Target: a lipocalin family protein from a Phycisphaerales bacterium.

Target sequence: MSVRSRIQNRCSEFGALKKQIRMASRVSLVACIAAVSGCGAFYPPLSTVEKVDIDRYTGRWFEIARYPNSFETGCVGVTADYALRDDGRVSVTNTCVEGDLDGEVRTIEGVARVTDSATNAKLAVSFFFPFEGDYWILELGDDYEYAVVGEPSRTFLWILSRESTLDESILEGIKSRLPDLQYDPERLEMVPQNTDQ

Starting nanobody, numbered sequentially along the chain: QVQLVESGGGLVRPGGSLRLSCAASGSNFSRYGFGWYRQAPGKQRELVARIIDEGYIYYADSVKGRFTISRDNAKNAVYLQMNSLKPEDTAVYYCNAQDKWRGDEDYWGQGTQVTVSS

A model of the two together, with the target as the first chain:
Amino acid sequence: MSVRSRIQNRCSEFGALKKQIRMASRVSLVACIAAVSGCGAFYPPLSTVEKVDIDRYTGRWFEIARYPNSFETGCVGVTADYALRDDGRVSVTNTCVEGDLDGEVRTIEGVARVTDSATNAKLAVSFFFPFEGDYWILELGDDYEYAVVGEPSRTFLWILSRESTLDESILEGIKSRLPDLQYDPERLEMVPQNTDQ
Amino acid sequence: QVQLVESGGGLVRPGGSLRLSCAASGSNFSRYGFGWYRQAPGKQRELVARIIDEGYIYYADSVKGRFTISRDNAKNAVYLQMNSLKPEDTAVYYCNAQDKWRGDEDYWGQGTQVTVSS
Repeated sequence: MSVRSRIQNRCSEFGALKKQIRMASRVSLVACIAAVSGCGAFYPPLSTVEKVDIDRYTGRWFEIARYPNSFETGCVGVTADYALRDDGRVSVTNTCVEGDLDGEVRTIEGVARVTDSATNAKLAVSFFFPFEGDYWILELGDDYEYAVVGEPSRTFLWILSRESTLDESILEGIKSRLPDLQYDPERLEMVPQNTDQ
Repeated sequence: QVQLVESGGGLVRPGGSLRLSCAASGSNFSRYGFGWYRQAPGKQRELVARIIDEGYIYYADSVKGRFTISRDNAKNAVYLQMNSLKPEDTAVYYCNAQDKWRGDEDYWGQGTQVTVSS
């Protein structure tokens, strides 16, 4: 029985809970807080796009907006470059500019693998052994001009564009649909990008 | 550019406990993920535990349930609590730091000896 299994069991109990706890509502317990903060099982299954052409998905993406996360603290001008490898995996190169657009450029490399070959819309990305993160393509423009990427726990979210800007009407449309996926658009943080303007 | 200094090693009987500390100085502490490695005589160095932040912690199977890694960003320190120690845990333990955004930049401490013997 894994730690995740025990946490999920407690989350099931909390699904209808109004006062209980990691052990107890017997007062001094704070199980509810701990369980809520650690429970991905509170979310329904997350849907992805039905099919992705990985070759078309490769190339550069500009990060337009994101949920704040510890990996990107202070990062602006963020880009992701994807390339298909001979072994079927995807090379990932993420670039960040520290602080403001005149800051130090930082780059990290990783590898992604497709975890659902029926859709190609679910990947697992690794930058630091032995950790992997889920990369699920939730929306993808018909011309691959934008993508919305998240994962089942709704902890991470990215809005990506082929250009350093994204049409405001497209962005507003994305935001209006996020609640249907149990993402909160108010948490989105816009990412400054270098434009030729 | 971070400098790492380990402490807390020593001689302990089987079943005992030790707490290793790794003091980090230099650049911004929060930029790094940290790990504890160990190397016994004649063996290859092996990863024991790694922490990127509170949500990303790894333990080798040989220590899972007995060792706990933690980090204290306010004190710029990383810890390894080692409980239920066994003779096979005898090794030099090294603290390692890796930049979250420069995967080719590893920093290592000088190591601290842990000896588990009756």

All structures and binding outcomes here are computer predictions, not measurements.

## Variant 1

Effect of the binder edits D53->N and I57->V on predicted target engagement: reduced relative to the working design, initially the starting nanobody. In CDR2, D53 hydrogen-bonds to target S70, while I57 only grazes target F131. A neutral amide may accept that bond less well, but the variant has no reliable pose to confirm this.

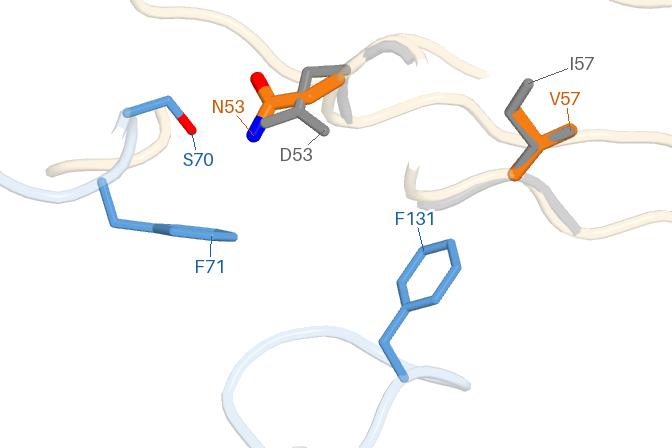
D53->N and I57->V laid onto the earlier pose near target S70, F71 and F131, with old side chains gray, new ones orange and target residues blue. Each close-up shows one of several predicted models, with close polar atoms joined by dashes; the text goes by what most predictions agree on, which may be fewer bonds.

## Variant 2

The predicted affinity of the R31->L, G55->D and Q98->L variant, set against the working design, comes out about even. Leucine at CDR1 position 31 still packs against target R106, without the like-charge pairing. Leucine at CDR3 position 98 keeps the contact with target F128, and D55 merely brushes target R22 and M23. With packing preserved, little seems to change, and the edits are not kept.

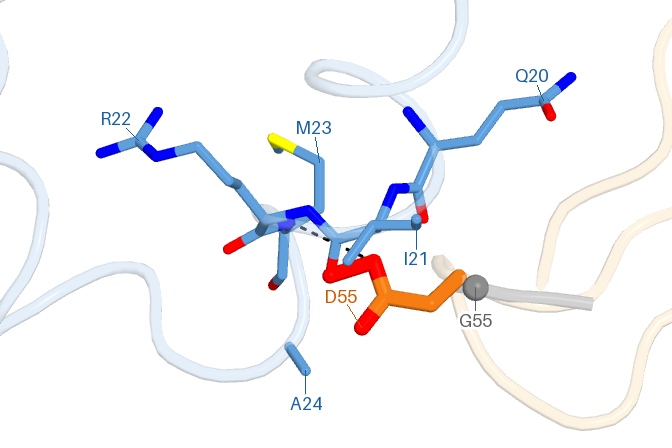
G55->D beside target residues Q20 to A24.

## Variant 3

It would seem that Y56->F, W101->F and R102->Y leave predicted affinity lower. Binder Y56 rests on target F71 and F131, and R102 forms a salt bridge with target E104. W101, in CDR3, hydrogen-bonds to the target's F71 backbone and packs against C75, N94 to C96 and R106 to I108. Phenylalanine is smaller and lacks the indole NH, a plausible cost, although the variant's placement is uncertain.

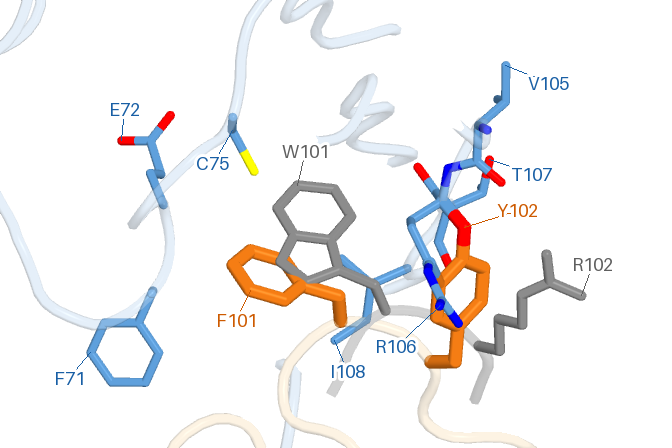
W101->F and R102->Y near target F71, C75 and R106 to I108.

## Variant 4

Effect of I52->V, I57->Y and D99->Q on predicted engagement: greatly reduced relative to the working design. Binder I52 sits among target F71, F128 and F131, and valine offers these rings less surface. Glutamine cannot reproduce the salt bridge from D99 to target R106, and tyrosine adds bulk at position 57. No dependable pose emerges to tell these effects apart.

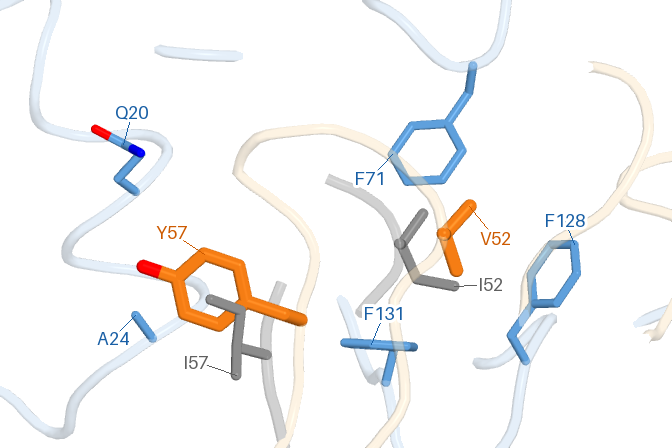
I52->V and I57->Y with target F71, F128 and F131.

## Variant 5

The predicted affinity of the I52->V and I57->Y variant comes out far behind the working design, again without a trustworthy pose. D99 is intact here, so the two CDR2 edits suffice for a large loss. Poorer filling of the target's phenylalanine cluster could explain it, as could the larger residue at 57.

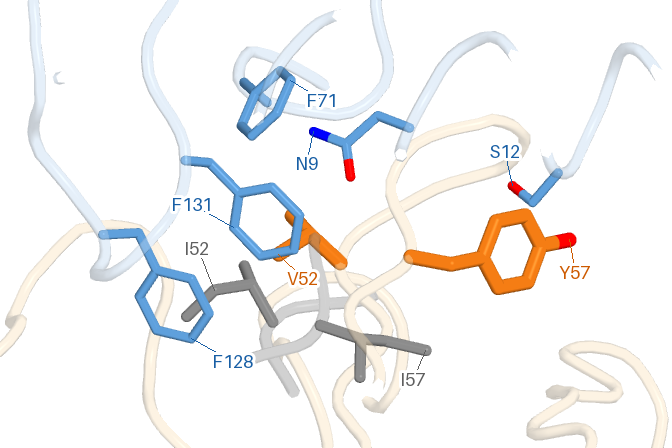
I52->V and I57->Y near target F71, F128 and F131, with N9 and S12 also drawn.

## Variant 6

It would seem that Y56->W and W101->V leave predicted affinity much lower. Valine has neither the reach of W101 across the target's strands nor a side-chain donor for its F71 backbone. Tryptophan at 56 might also crowd target F71 and F131. The model finds no convincing pose, so both remain inferences.

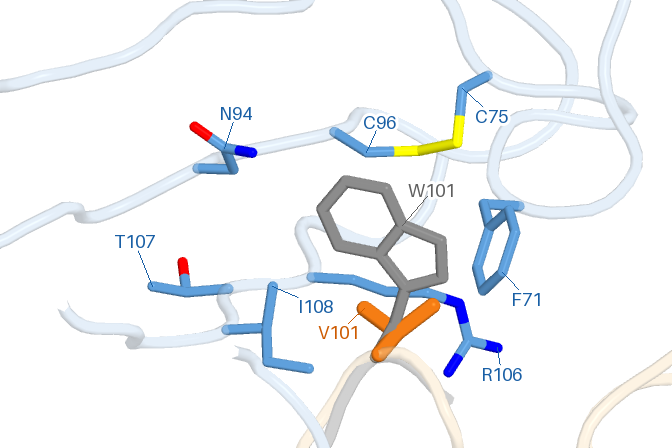
W101->V laid onto the earlier pose among target F71, C75, N94, C96 and R106 to I108.

## Variant 7

Effect of R50->V and W101->T on predicted engagement: reduced relative to the working design. In CDR2, R50 hydrogen-bonds to the backbone of target F129 and lies against F131. The variant's pose is unresolved, but two short, branched side chains probably cannot cover what R50 and W101 do.

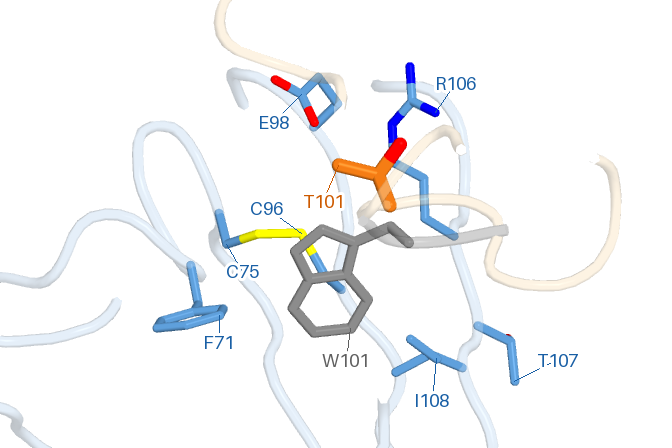
W101->T laid onto the earlier pose near target F71, C75, C96 and R106 to I108.

## Variant 8

The predicted affinity of the R31->K and Y56->S variant comes out behind the working design. Lysine retains a positive charge beside target R106, while serine removes the ring that meets target F71 and F131. Lost aromatic packing is a reasonable suspect, though there is no firm pose to check.

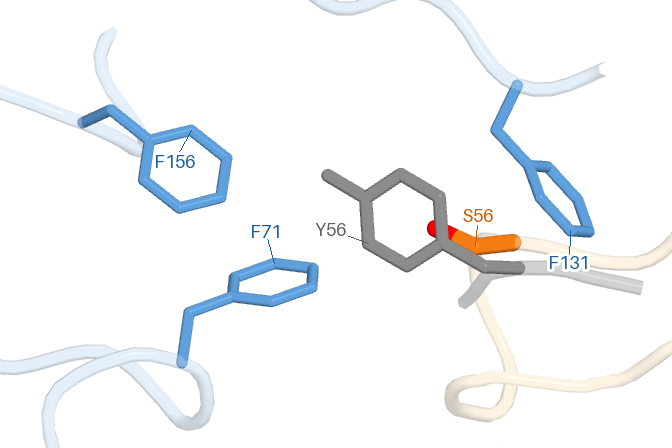
Y56->S with target F71, F131 and F156.

## Variant 9

It would seem that Q98->N and G103->V leave predicted affinity lower. Asparagine may be too short to reach target F128 as Q98 does. Binder G103 only skims target I108, but valine could restrict how CDR3 bends. The variant cannot be placed with confidence.

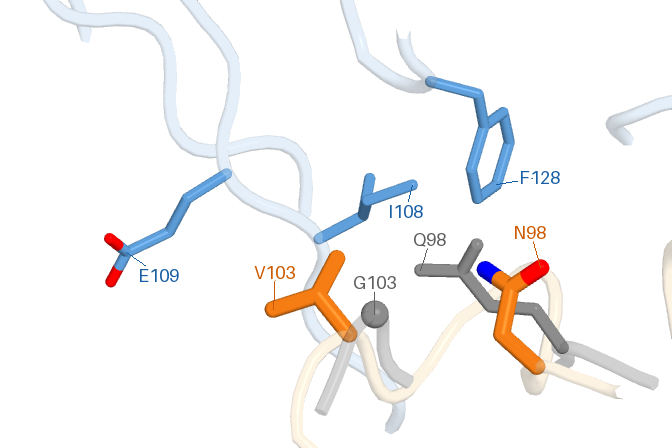
Q98->N and G103->V near target I108, E109 and F128.

## Variant 10

Effect of G33->L, G55->N and K100->L on predicted engagement: greatly improved relative to the working design. In CDR1, L33 packs against target F128 and F131, where glycine makes no steady contact. L100 keeps the lysine's contact with target F128 and adds F71, while N55 lightly touches target N9 and T155. Binder I52 loses its contact with F128.

More hydrocarbon against the target's phenylalanines probably accounts for the gain, though no edit is tested alone. This becomes the working design.

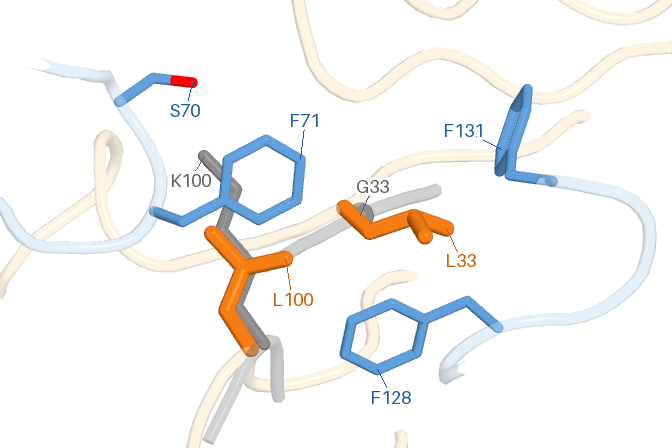
G33->L and K100->L with target S70, F71, F128 and F131.

## Variant 11

The predicted affinity of the N55->S, Y56->R and W101->F variant comes out behind the working design. S55 makes no lasting contact. Y56 now touches target F71, F131 and F156, of which arginine keeps only F131. F101 packs on target S70, F71 and R106 and makes a backbone hydrogen bond to R106, but lacks the tryptophan's bond to F71 and most of its strand contacts.

The pose shifts, and binder R31, I52 and D53 lose their links to target E98, F71 and S70, respectively. Thinner packing at 56 and 101 may unsettle the wider interface.

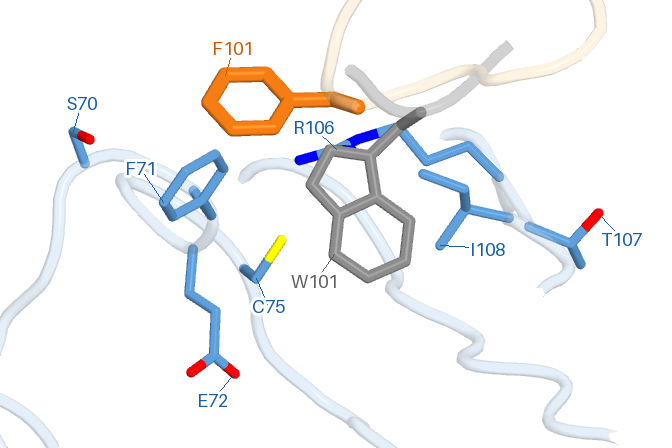
W101->F near target S70, F71, C75 and R106 to I108.

## Variant 12

It would seem that R50->E and L100->I leave predicted affinity much lower. I100 still meets target F71 and F128. E50 still touches target F131 but loses the hydrogen bond to the F129 backbone, which a carboxylate cannot donate. That is a likely cost, although binder Q98 also comes off target F128, and isoleucine's branching could contribute.

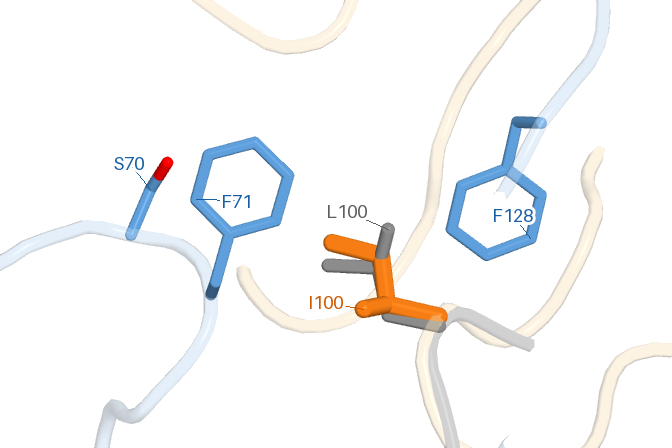
L100->I beside target S70, F71 and F128.

## Variant 13

Effect of R31->K and I57->F on predicted engagement: reduced relative to the working design. There, R31 forms a salt bridge with target E98 and packs against R106. Lysine loses both yet stays near the positive charge of R106, so it may keep the repulsion without the compensation. F57, like isoleucine, hardly reaches target F131.

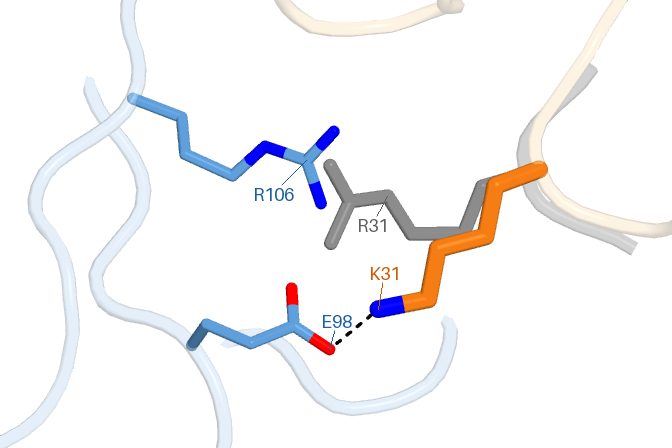
R31->K with target E98 and R106.

## Variant 14

The predicted affinity of the N55->I and Y56->F variant comes out ahead of the working design. I55 brushes target T155, and F56 keeps the tyrosine's packing on target F71, F131 and F156. Less polar side chains may suit this aromatic patch, but the contacts change too little to explain the gain. Both edits carry forward.

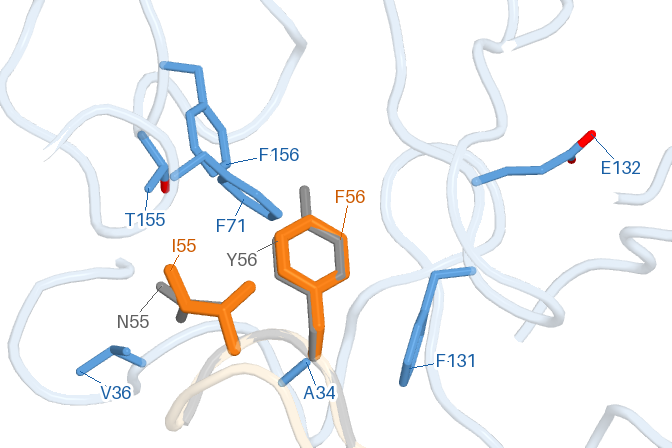
N55->I and Y56->F, with the old binder laid onto the new pose, near target F71, F131, T155 and F156.

## Variant 15

It would seem that F56->N and Y58->K leave predicted affinity much lower. N56 keeps target F131 but loses F71 and F156. K58 touches target P130 and F131 as tyrosine does, and the binder's framework L47 moves from target F129 to P130. Replacing two CDR2 rings with polar side chains probably covers this nonpolar surface poorly.

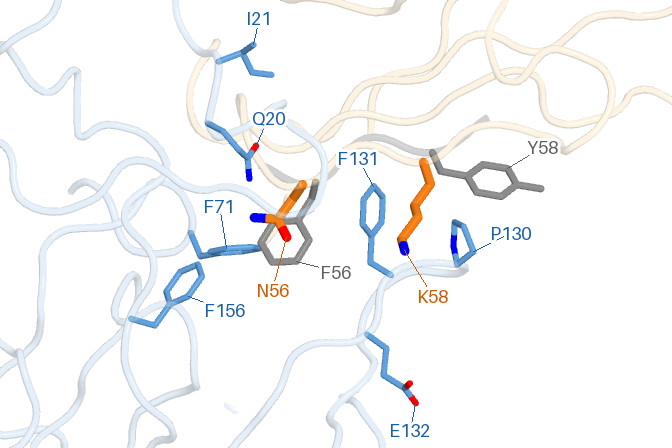
F56->N and Y58->K near target F71, P130, F131 and F156.

## Variant 16

Effect of Q98->G and L100->F on predicted engagement: greatly reduced relative to the working design. Glycine gives up the contact with target F128. F100 adds target I108 to F71 and F128, and the pose shifts. The ring may be too bulky here, or glycine may loosen CDR3.

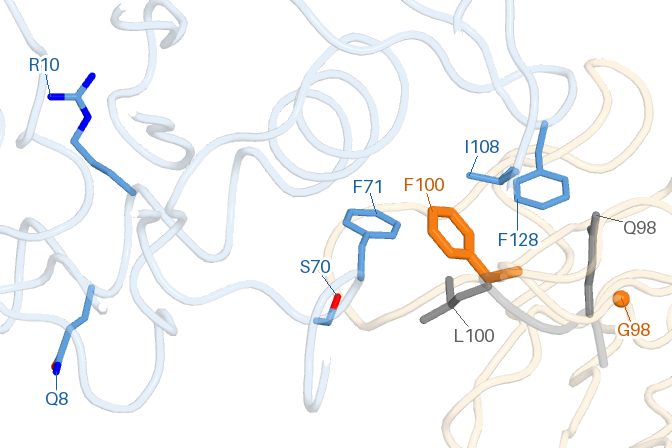
Q98->G and L100->F near target S70, F71, I108 and F128.

## Variant 17

The predicted affinity of the Y59->A and L100->K variant comes out ahead of the working design. Binder position 59 has no steady target contact before or after. The restored lysine trades leucine's packing on target F71 and F128 for a hydrogen bond to the S70 backbone, which it does not make in the starting design.

The pose shifts and binder I55 gains target F156. These new contacts may explain the improvement, though A59 could act indirectly. Both edits join the working design.

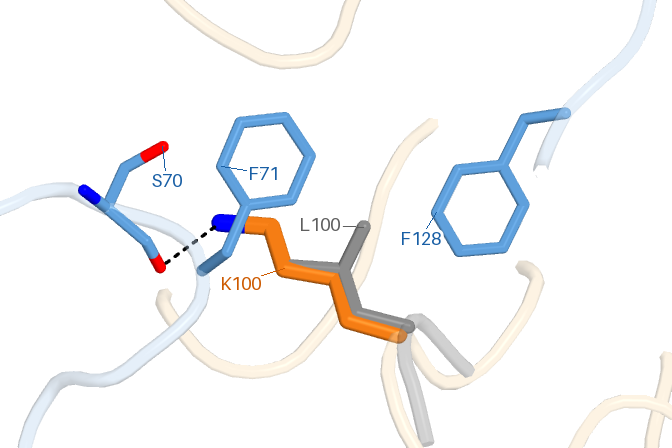
L100->K beside target S70, F71 and F128.

## Variant 18

It would seem that Y58->P and K100->Y leave predicted affinity much lower. Proline loses the contacts with target P130 and F131 and may distort the binder's backbone. Y100 packs against target F71, I108 and F128 but forfeits the bond to S70.

As the pose shifts, binder I57 gains target F131, while D53, I55 and F56 lose packing on target S70, F156 and F71, respectively. The new packing apparently cannot make up for these losses.

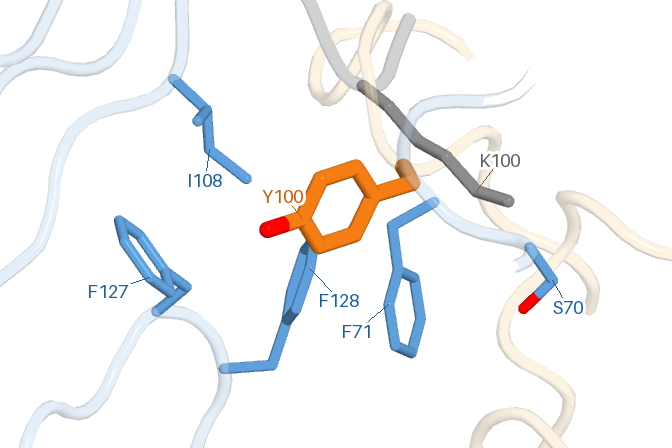
K100->Y near target S70, F71, I108 and F128.

## Final design

Variant 17 is the best overall, with a confidently modelled interface and predicted binding far better than the start. Its net edits are G33->L, G55->I, Y56->F and Y59->A.

Final sequence: QVQLVESGGGLVRPGGSLRLSCAASGSNFSRYLFGWYRQAPGKQRELVARIIDEIFIYAADSVKGRFTISRDNAKNAVYLQMNSLKPEDTAVYYCNAQDKWRGDEDYWGQGTQVTVSS

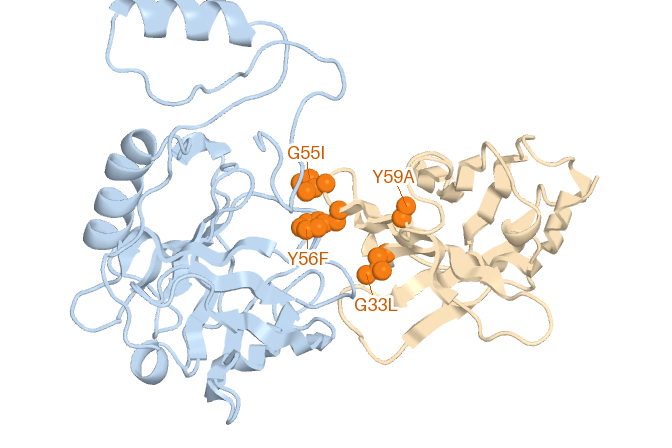
The final complex, with the target pale blue, the binder pale orange and side chains that differ from the start as orange spheres.

## What the target wants

The predictions favor nonpolar cover for the target's loop phenylalanines, F71, F128, F129, F131 and F156. The binder supplies it with aliphatic L33, L47, I52 and I55 and aromatic F56 and Y58, while Q98 also rests on F128. They also favor tryptophan at binder position 101, which spans target strand residues N94 to C96 and R106 to I108 and bonds to the F71 backbone.

The favored polar contacts run from binder R50 to the target's F129 backbone, D53 to S70, K100 to the S70 backbone and R31 to E98. Leucine also appears acceptable at binder positions 31, 98 and 100.

Predicted binding falls in variants that shrink W101 or I52, replace R50, put lysine at 31, remove the ring at 56 or 58, shorten Q98, or place an aromatic at 57 or 100. These edits always come with others, so they are patterns to avoid rather than individually proven causes.